# Designing a minibinder for an Anaerolineae HEPN domain protein

A binder at this site had to cover a chemically mixed surface, where nonpolar side chains lay among hydroxyls, charges and exposed loop backbone. Burying the nonpolar parts can favor association, but burying a polar group without a partner carries a cost.

The target was a HEPN domain-containing protein from Anaerolineae, possibly a single domain of it: MSEAKTDEVRAWLNKSHHDLEAAEWLLARPKPLTTAAGFHAQQAAEKALKAYLTWQEQPFGKTHSLVALVGQCMHFEQEFATLRQAATTLTPYAVASRYPGDLPELSEEEAREAVALARQVWDFVLSRFPTSLDLP

The starting minibinder had 66 residues: MTPAEFEEELERLTPDERAVIAQRVENHGGDDIHDIHAEFVRRYPQVPPGAMAYLLRKLFRAAARQ

Predicted complex (target, then binder):
Amino acid sequence: MSEAKTDEVRAWLNKSHHDLEAAEWLLARPKPLTTAAGFHAQQAAEKALKAYLTWQEQPFGKTHSLVALVGQCMHFEQEFATLRQAATTLTPYAVASRYPGDLPELSEEEAREAVALARQVWDFVLSRFPTSLDLP
Amino acid sequence: MTPAEFEEELERLTPDERAVIAQRVENHGGDDIHDIHAEFVRRYPQVPPGAMAYLLRKLFRAAARQ
């Protein structure tokens, strides 16, 4: 695998990690920003899955669907099926940031779940890389 | 807007229309959520886009439990 491809994998993982940290911080506030936390949780999961597909040299180009990304990952490792429910739960949170009008805020329970699922996806994906990679 | 106000807007859908949306979510097949949302906003203009997003959020969460 080329050094350029490894650098791209690290870039995806760094962006994913920043979204996950943002989600965790937004949730941890005295008055949590629940909808923003859910959005960043979804973004963290998406970027982590894209990092894995980049590692496998599998194009994903046009898709933003977590469920589709998990399905692509399963072609390489079936154990990614354990992420299917997390991917389904996180899917609609990508929409919340597009409306100037009010959406109901996620409940604290929904946001807490979203961040936990994003952490689950992050941890699972990180575990699939060789320890020889210098990962965040 | 409160959850009750979103539910009131969603009453503009018939039970059959809600069933169509629920079925589409059950069979989403990994389609992009933005495409699903745009599809139903276009098809059911009586429902504001925010109320549709609220409904889709509920349906995907329920689908994940199955």
């Amino acid at each position: 695998m080329s050094e350029a491809k490894t650098d791209e994998v690290r870039a995806w993982l760094n962006k994913s990690h920043h979204d996950l940290e943002a989600a965790e911080w937004l949730l941890a506030r005295p008055k949590p920003l629940t909808t923003a936390a859910g959005f960043h949780a979804q973004q963290a999961a998406e970027k982590a899955l894209k990092a894995y597909l980049t590692w496998q040299e599998q194009p994903f180009g046009k898709t933003h669907s977590l469920v589709a990304l998990v399905g692509q990952c399963m072609h390489f490792e079936q154990e990614f099926a354990t992420l299917r429910q997390a991917a389904t739960t996180l899917t609609p949170y990508a929409v919340a940031s597009r409306y100037p009008g009010d959406l109901p805020e996620l409940s604290e329970e929904e946001a807490r779940e979203a961040v936990a699922l994003a952490r689950q996806v992050w941890d699972f994906v990180l575990s699939r890389f060789p320890t020889s990679l210098d990962l965040p | 807007m409160t959850p009750a106000e979103f539910e009131e807007e969603l009453e503009r859908l018939t039970p059959d229309e809600r069933a169509v949306i629920a079925q589409r979510v059950e069979n989403h097949g990994g389609d992009d959520i933005h495409d699903i949302h745009a599809e139903f906003v276009r098809r059911y203009p009586q429902v504001p886009p925010g109320a549709m997003a609220y409904l889709l959020r509920k349906l995907f969460r329920a689908a994940a439990r199955q």

All structures and effects on binding were computational predictions, not measurements. Each design made one or more binder swaps in the incumbent, the best design up to that point.

## Design 1: p.His28Trp/p.Phe60Trp

The p.His28Trp/p.Phe60Trp mutant showed greatly diminished predicted binding. Loop residue His28 had rested on target Val67, and Phe60 in helix 4 on target Thr91 and Pro92. The variant could not be placed reliably. Either bulky indole may have crowded the interface.

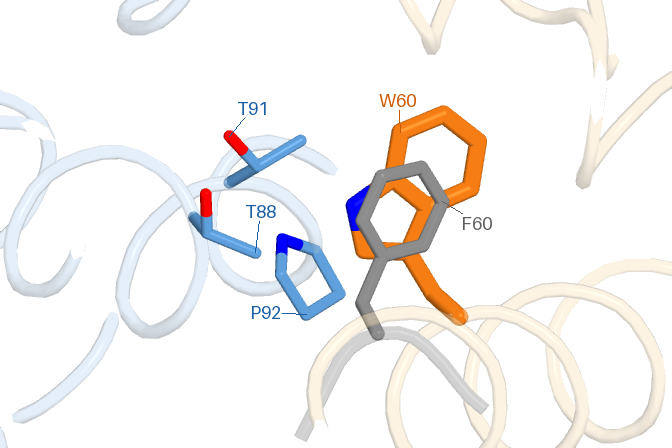
Binder swap p.Phe60Trp beside target Thr88, Thr91 and Pro92, with the old side chain gray, the new one orange and target residues blue. The close-ups each come from a single predicted structure, whose polar contacts are dashed; the text counts only contacts that most of the models share.

## Design 2: p.Phe60Tyr

Relative to the incumbent, p.Phe60Tyr barely altered the modelled association and was not kept. Tyrosine covered target Thr91 and Pro92 as phenylalanine had, suggesting that the ring mattered more than the added hydroxyl.

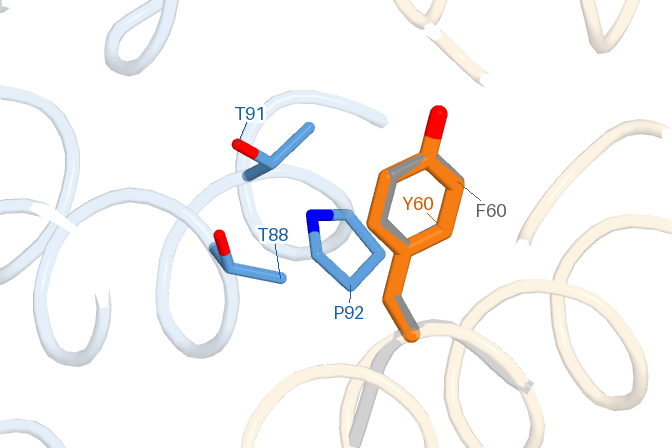
Binder swap p.Phe60Tyr near target Thr88, Thr91 and Pro92.

## Design 3: p.Phe6Tyr

According to the model, p.Phe6Tyr likely diminished binding. In helix 1, Phe6 had lain against target Leu103 and Pro104, whereas tyrosine retained only Pro104. A hydroxyl may have been unwelcome beside these nonpolar side chains.

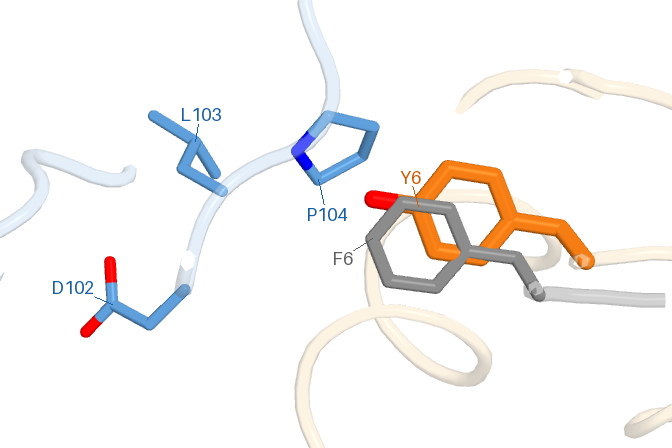
Binder swap p.Phe6Tyr with target Asp102, Leu103 and Pro104.

## Design 4: p.Arg57His

Grafting p.Arg57His onto the incumbent sharply loosened its predicted grip. Arg57, in helix 4, had stretched across target Pro92, Tyr93 and Leu106 and hydrogen-bonded to the Pro104 backbone. No dependable complex emerged with histidine, which was probably too short to do both jobs.

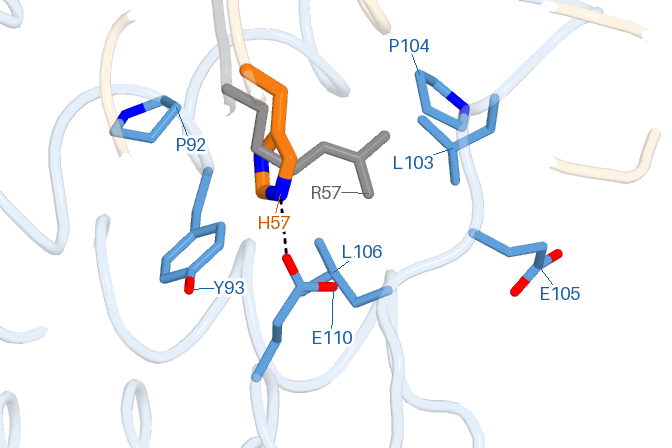
Binder swap p.Arg57His among target Pro92, Tyr93, Pro104 and Leu106.

## Design 5: p.Arg61Tyr

With p.Arg61Tyr, the binder was expected to hold about as tightly, and the incumbent stayed. Arg61 in helix 4 had formed salt bridges with target Glu110 and Glu113, while tyrosine only grazed Thr89 and Glu113. A new backbone hydrogen bond between binder Gly50 and target Asp102 may have offset the loss.

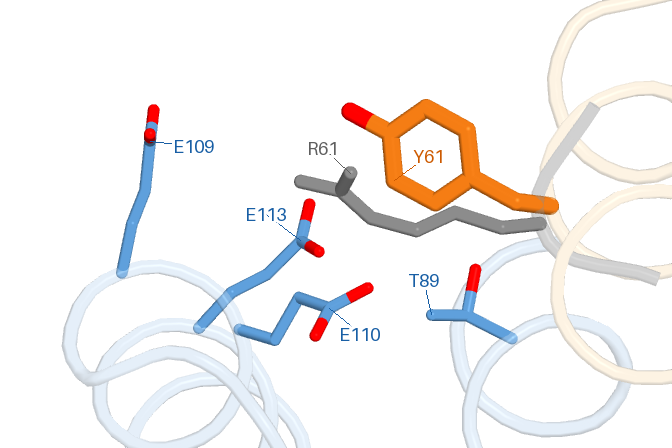
Binder swap p.Arg61Tyr near target Thr89, Glu110 and Glu113.

## Design 6: p.His37Ile

The p.His37Ile swap boosted predicted affinity and gave a new incumbent. His37 in helix 3 had contacted target Val95 and Tyr99, hydrogen-bonding to the latter. Isoleucine gave up that bond and leaned on Val95. A branched hydrocarbon plausibly suited the valine better than a polar ring that was costly to strip of water.

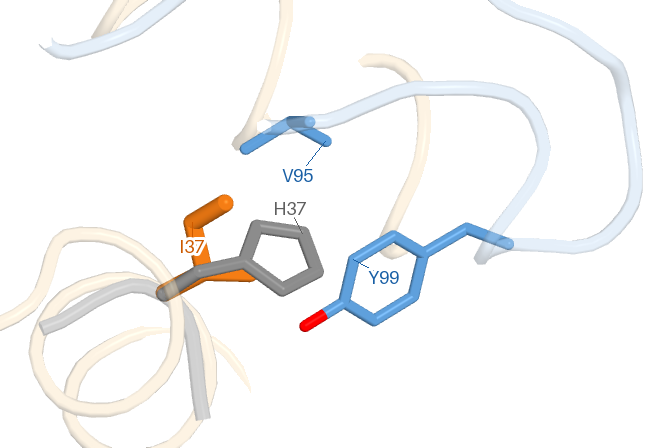
Binder swap p.His37Ile beside target Val95 and Tyr99.

## Design 7: p.Ile33Gln

In the p.Ile33Gln mutant, computed binding fell steeply. Ile33, also in helix 3, had nestled against target Pro92 and Val95, and the variant had no trustworthy binding position. Those hydrophobic side chains could offer an amide no hydrogen bonds, a likely cause of the penalty.

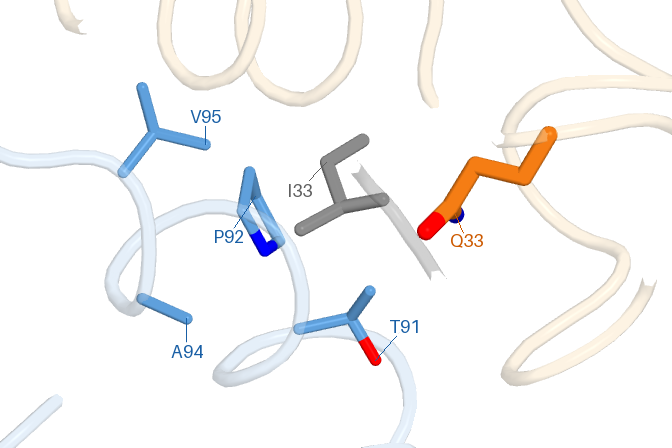
Binder swap p.Ile33Gln, overlaid on the earlier design's pose, with target Thr91, Pro92 and Val95.

## Design 8: p.Gly30Tyr

Compared with the incumbent, p.Gly30Tyr weakened the predicted association. The backbone of loop residue Gly30 had hydrogen-bonded to target Ser65, whereas tyrosine lay on Val67 and Ala68. Binder His28 also lost target Val67, and binder Ala64 lost a backbone hydrogen bond to target Gln85. The ring may have displaced a loop that glycine allowed to sit close.

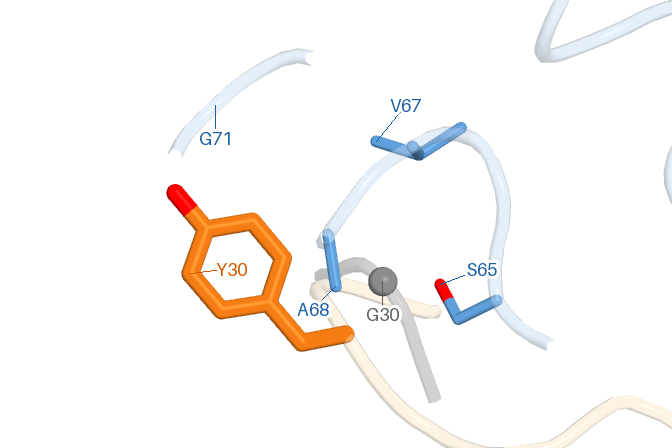
Binder swap p.Gly30Tyr near target Ser65, Val67 and Ala68.

## Design 9: p.Met1Lys

The model suggested that p.Met1Lys had little effect on binding, and it was dropped. The binder's N-terminal methionine had only brushed target Gly101 and Pro104, and lysine found no lasting partner. Little seemed to be lost or gained.

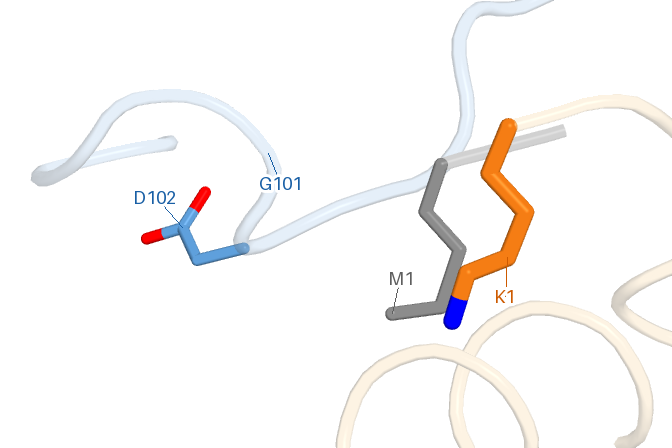
Binder swap p.Met1Lys with target Gly101 and Asp102.

## Design 10: p.Met1Arg/p.Ala53Leu

Adding p.Met1Arg/p.Ala53Leu improved the modelled grip, and both swaps were carried forward. Arg1 reached target Asp102. In helix 4, Ala53 had scarcely met target Leu103, but leucine extended to Val95 and Pro104, plausibly filling a hydrophobic gap. Binder Ala64 lost its backbone hydrogen bond to target Gln85. Neither swap could be credited alone.

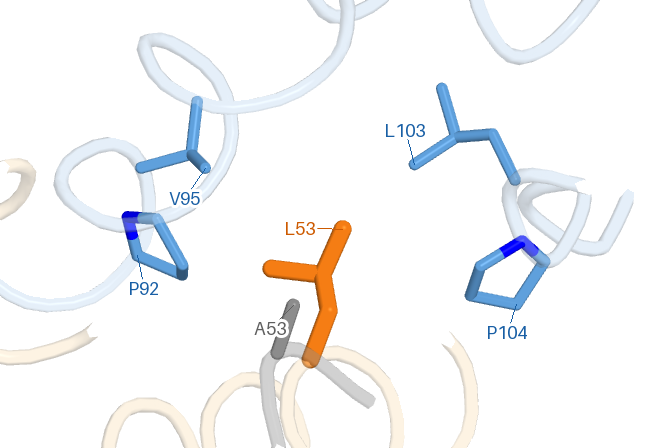
Binder swap p.Ala53Leu among target Pro92, Val95, Leu103 and Pro104.

## Design 11: p.Phe60Ala/p.Ala64Val

The p.Phe60Ala/p.Ala64Val pair was predicted to leave the binder holding far less tightly. Phe60 had covered target Thr88, Thr91 and Pro92, and Ala64, a helical turn further on, had fitted against Gln85, Thr88 and Thr89. The variant's placement was uncertain. Removing the ring, forcing valine into a close fit, or both could have been responsible.

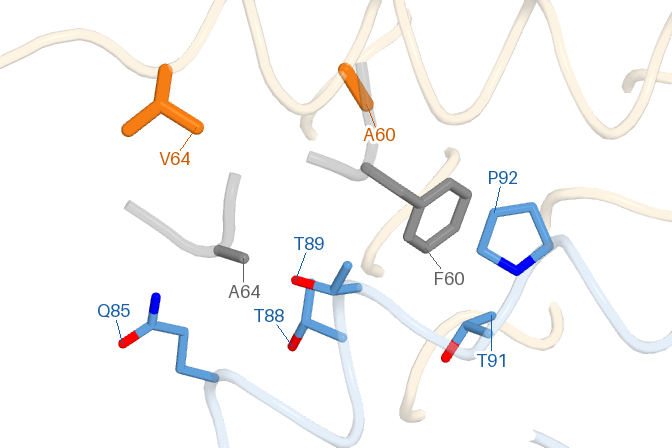
Binder swaps p.Phe60Ala/p.Ala64Val, overlaid on the earlier design's pose, with target Gln85, Thr88, Thr89, Thr91 and Pro92.

## Design 12: p.Glu9Leu/p.Ile21Val/p.Phe60Tyr

The p.Glu9Leu/p.Ile21Val/p.Phe60Tyr combination raised computed affinity and became the incumbent. Positions 9 and 21, in helices 1 and 2, had no persistent target contact before or after. Tyr60 kept the ring's contacts with target Thr88, Thr91 and Pro92, and that swap alone had been neutral in design 2. The contacts did not explain the gain.

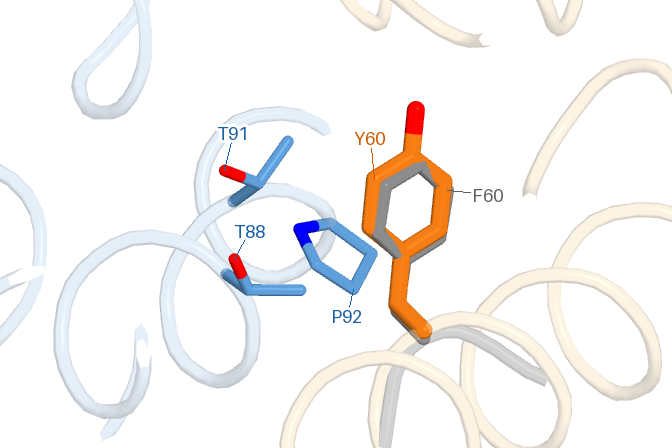
Binder swap p.Phe60Tyr against target Thr88, Thr91 and Pro92.

## Design 13: p.Arg61Trp

The p.Arg61Trp mutant showed enhanced predicted binding and replaced the incumbent. Arginine's salt bridges to target Glu110 and Glu113 gave way to a tryptophan hydrogen bond with Glu113, and binder Arg65 gained a hydrogen bond to target Thr89. Together with design 5, this suggested that position 61 needed no charge. The indole NH may have reached the carboxylate better than tyrosine's hydroxyl, though the two were tested in different backgrounds.

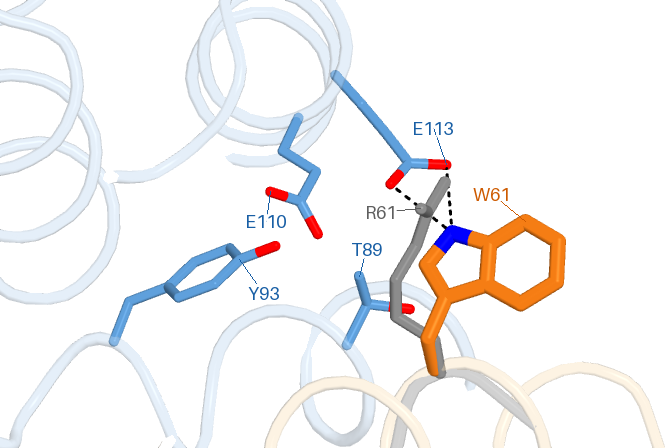
Binder swap p.Arg61Trp near target Thr89, Tyr93, Glu110 and Glu113.

## Design 14: p.Tyr54Trp/p.Arg57Leu/p.Ala63Asn

Against the incumbent, p.Tyr54Trp/p.Arg57Leu/p.Ala63Asn greatly weakened the modelled association. Along helix 4, Tyr54 had rested on target Pro104, Arg57 had spanned Pro92, Tyr93 and Leu106, and Ala63 had skimmed Thr88. The model found no convincing arrangement for the variant. Leucine could not supply arginine's hydrogen bond to the Pro104 backbone, making it a suspect after design 4, but the other swaps may have contributed.

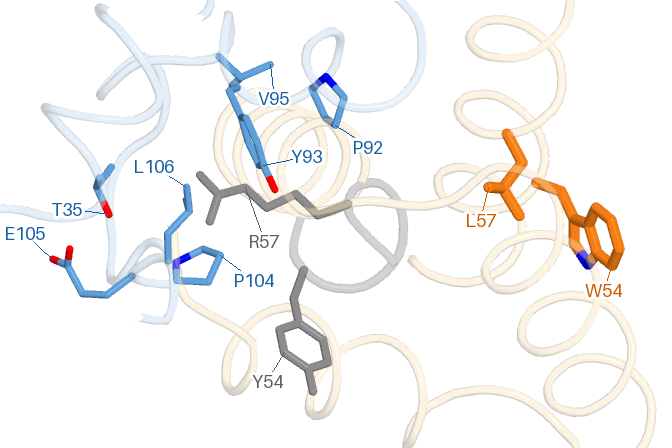
Binder swaps p.Tyr54Trp/p.Arg57Leu, overlaid on the earlier design's pose, with target Pro92, Tyr93, Pro104 and Leu106.

## Design 15: p.Arg1Phe

By the model's account, p.Arg1Phe likely reduced binding. Arg1 had by now formed a salt bridge with target Asp102, whereas phenylalanine made no stable contact, and binder His28 lost target Val67. The missing ion pair probably mattered, although lysine's neutral result in design 9 suggested that positive charge alone was insufficient.

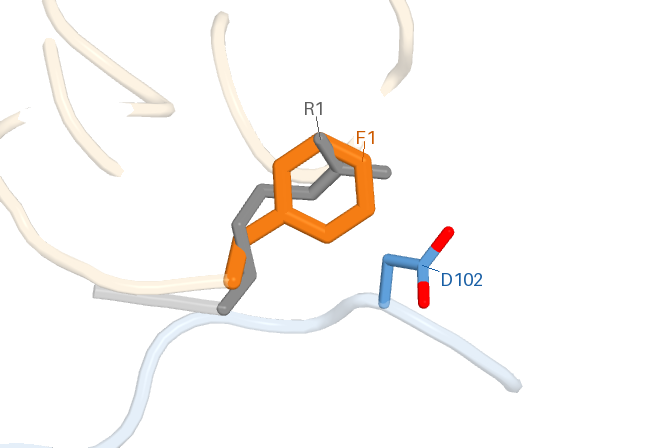
Binder swap p.Arg1Phe beside target Asp102.

## Design 16: p.Arg1Tyr/p.Pro49Leu/p.Leu53Gln

Introducing p.Arg1Tyr/p.Pro49Leu/p.Leu53Gln severely loosened the predicted grip, and the bound geometry became unreliable. Arg1 had paired with target Asp102, Pro49 in helix 4 had sat against Tyr99, and Leu53 had bridged Val95 and Pro104. Losing the charge, replacing a rigid proline or putting an amide on a hydrophobic patch could each have hurt.

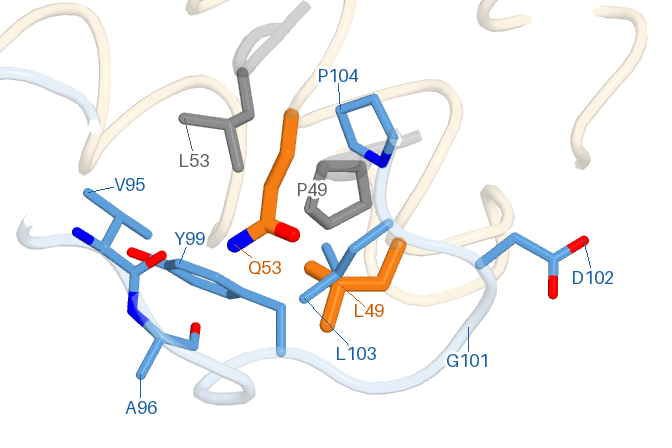
Binder swaps p.Pro49Leu/p.Leu53Gln, overlaid on the earlier design's pose, with target Val95, Tyr99 and Pro104.

## Design 17: p.Asp32Asn

With p.Asp32Asn, binding was expected to be about as tight, so the incumbent stood. Loop residue Asp32 had lightly touched target His64 and Ser65, and asparagine was similarly peripheral to Thr63 and Ser65. Binder His34 traded target Ala94 for Val95. The charge at position 32 appeared to matter little.

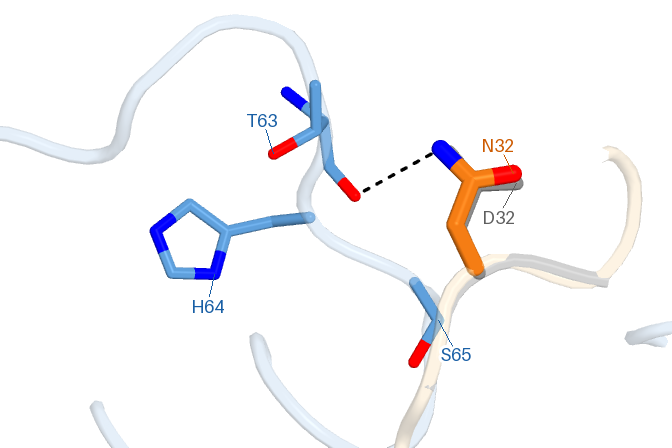
Binder swap p.Asp32Asn near target Thr63, His64 and Ser65.

## What the predictions favored

Design 13 was the best overall, with a confidently modelled interface and far better predicted binding than the start. It carried p.Met1Arg/p.Glu9Leu/p.Ile21Val/p.His37Ile/p.Ala53Leu/p.Phe60Tyr/p.Arg61Trp.

Final sequence: RTPAEFEELLERLTPDERAVVAQRVENHGGDDIHDIIAEFVRRYPQVPPGAMLYLLRKLYWAAARQ

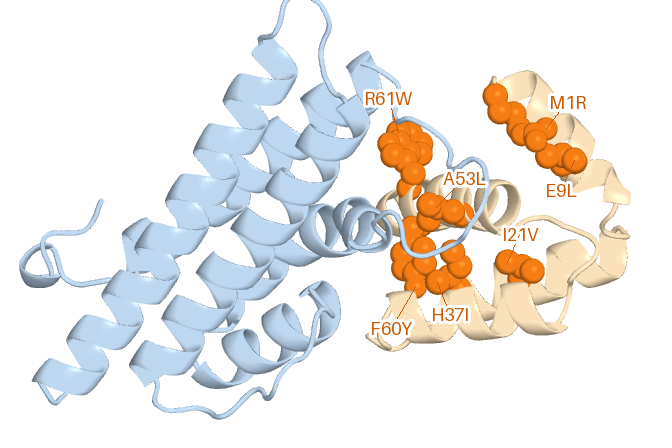
The final complex, with the target pale blue, the binder pale orange and side chains differing from the start as orange spheres.

The predictions favored nonpolar cover for target Pro92, Val95 and Pro104. Binder Ile33, Ile37 and Phe6 each outperformed a more polar alternative. Leu53 and Tyr54 also lay on this patch, and Pro49 on neighboring target Tyr99, but these were changed only in combinations. At binder position 60, either phenylalanine or tyrosine suited target Thr88, Thr91 and Pro92.

Among polar contacts, the predictions favored binder Arg57, which combined long-reaching packing with a hydrogen bond to the target Pro104 backbone. They also preferred Arg1 facing target Asp102, Trp61 donating a hydrogen bond to target Glu113, and Gly30 lying close to target Ser65.

The changes to avoid were polar groups on the hydrophobic patch, shortening Arg57, and an aromatic ring at binder position 1 or 30. More tentatively, since only combined swaps tested them, the predictions argued against enlarging binder His28 or Ala64 and against tryptophan or alanine at position 60.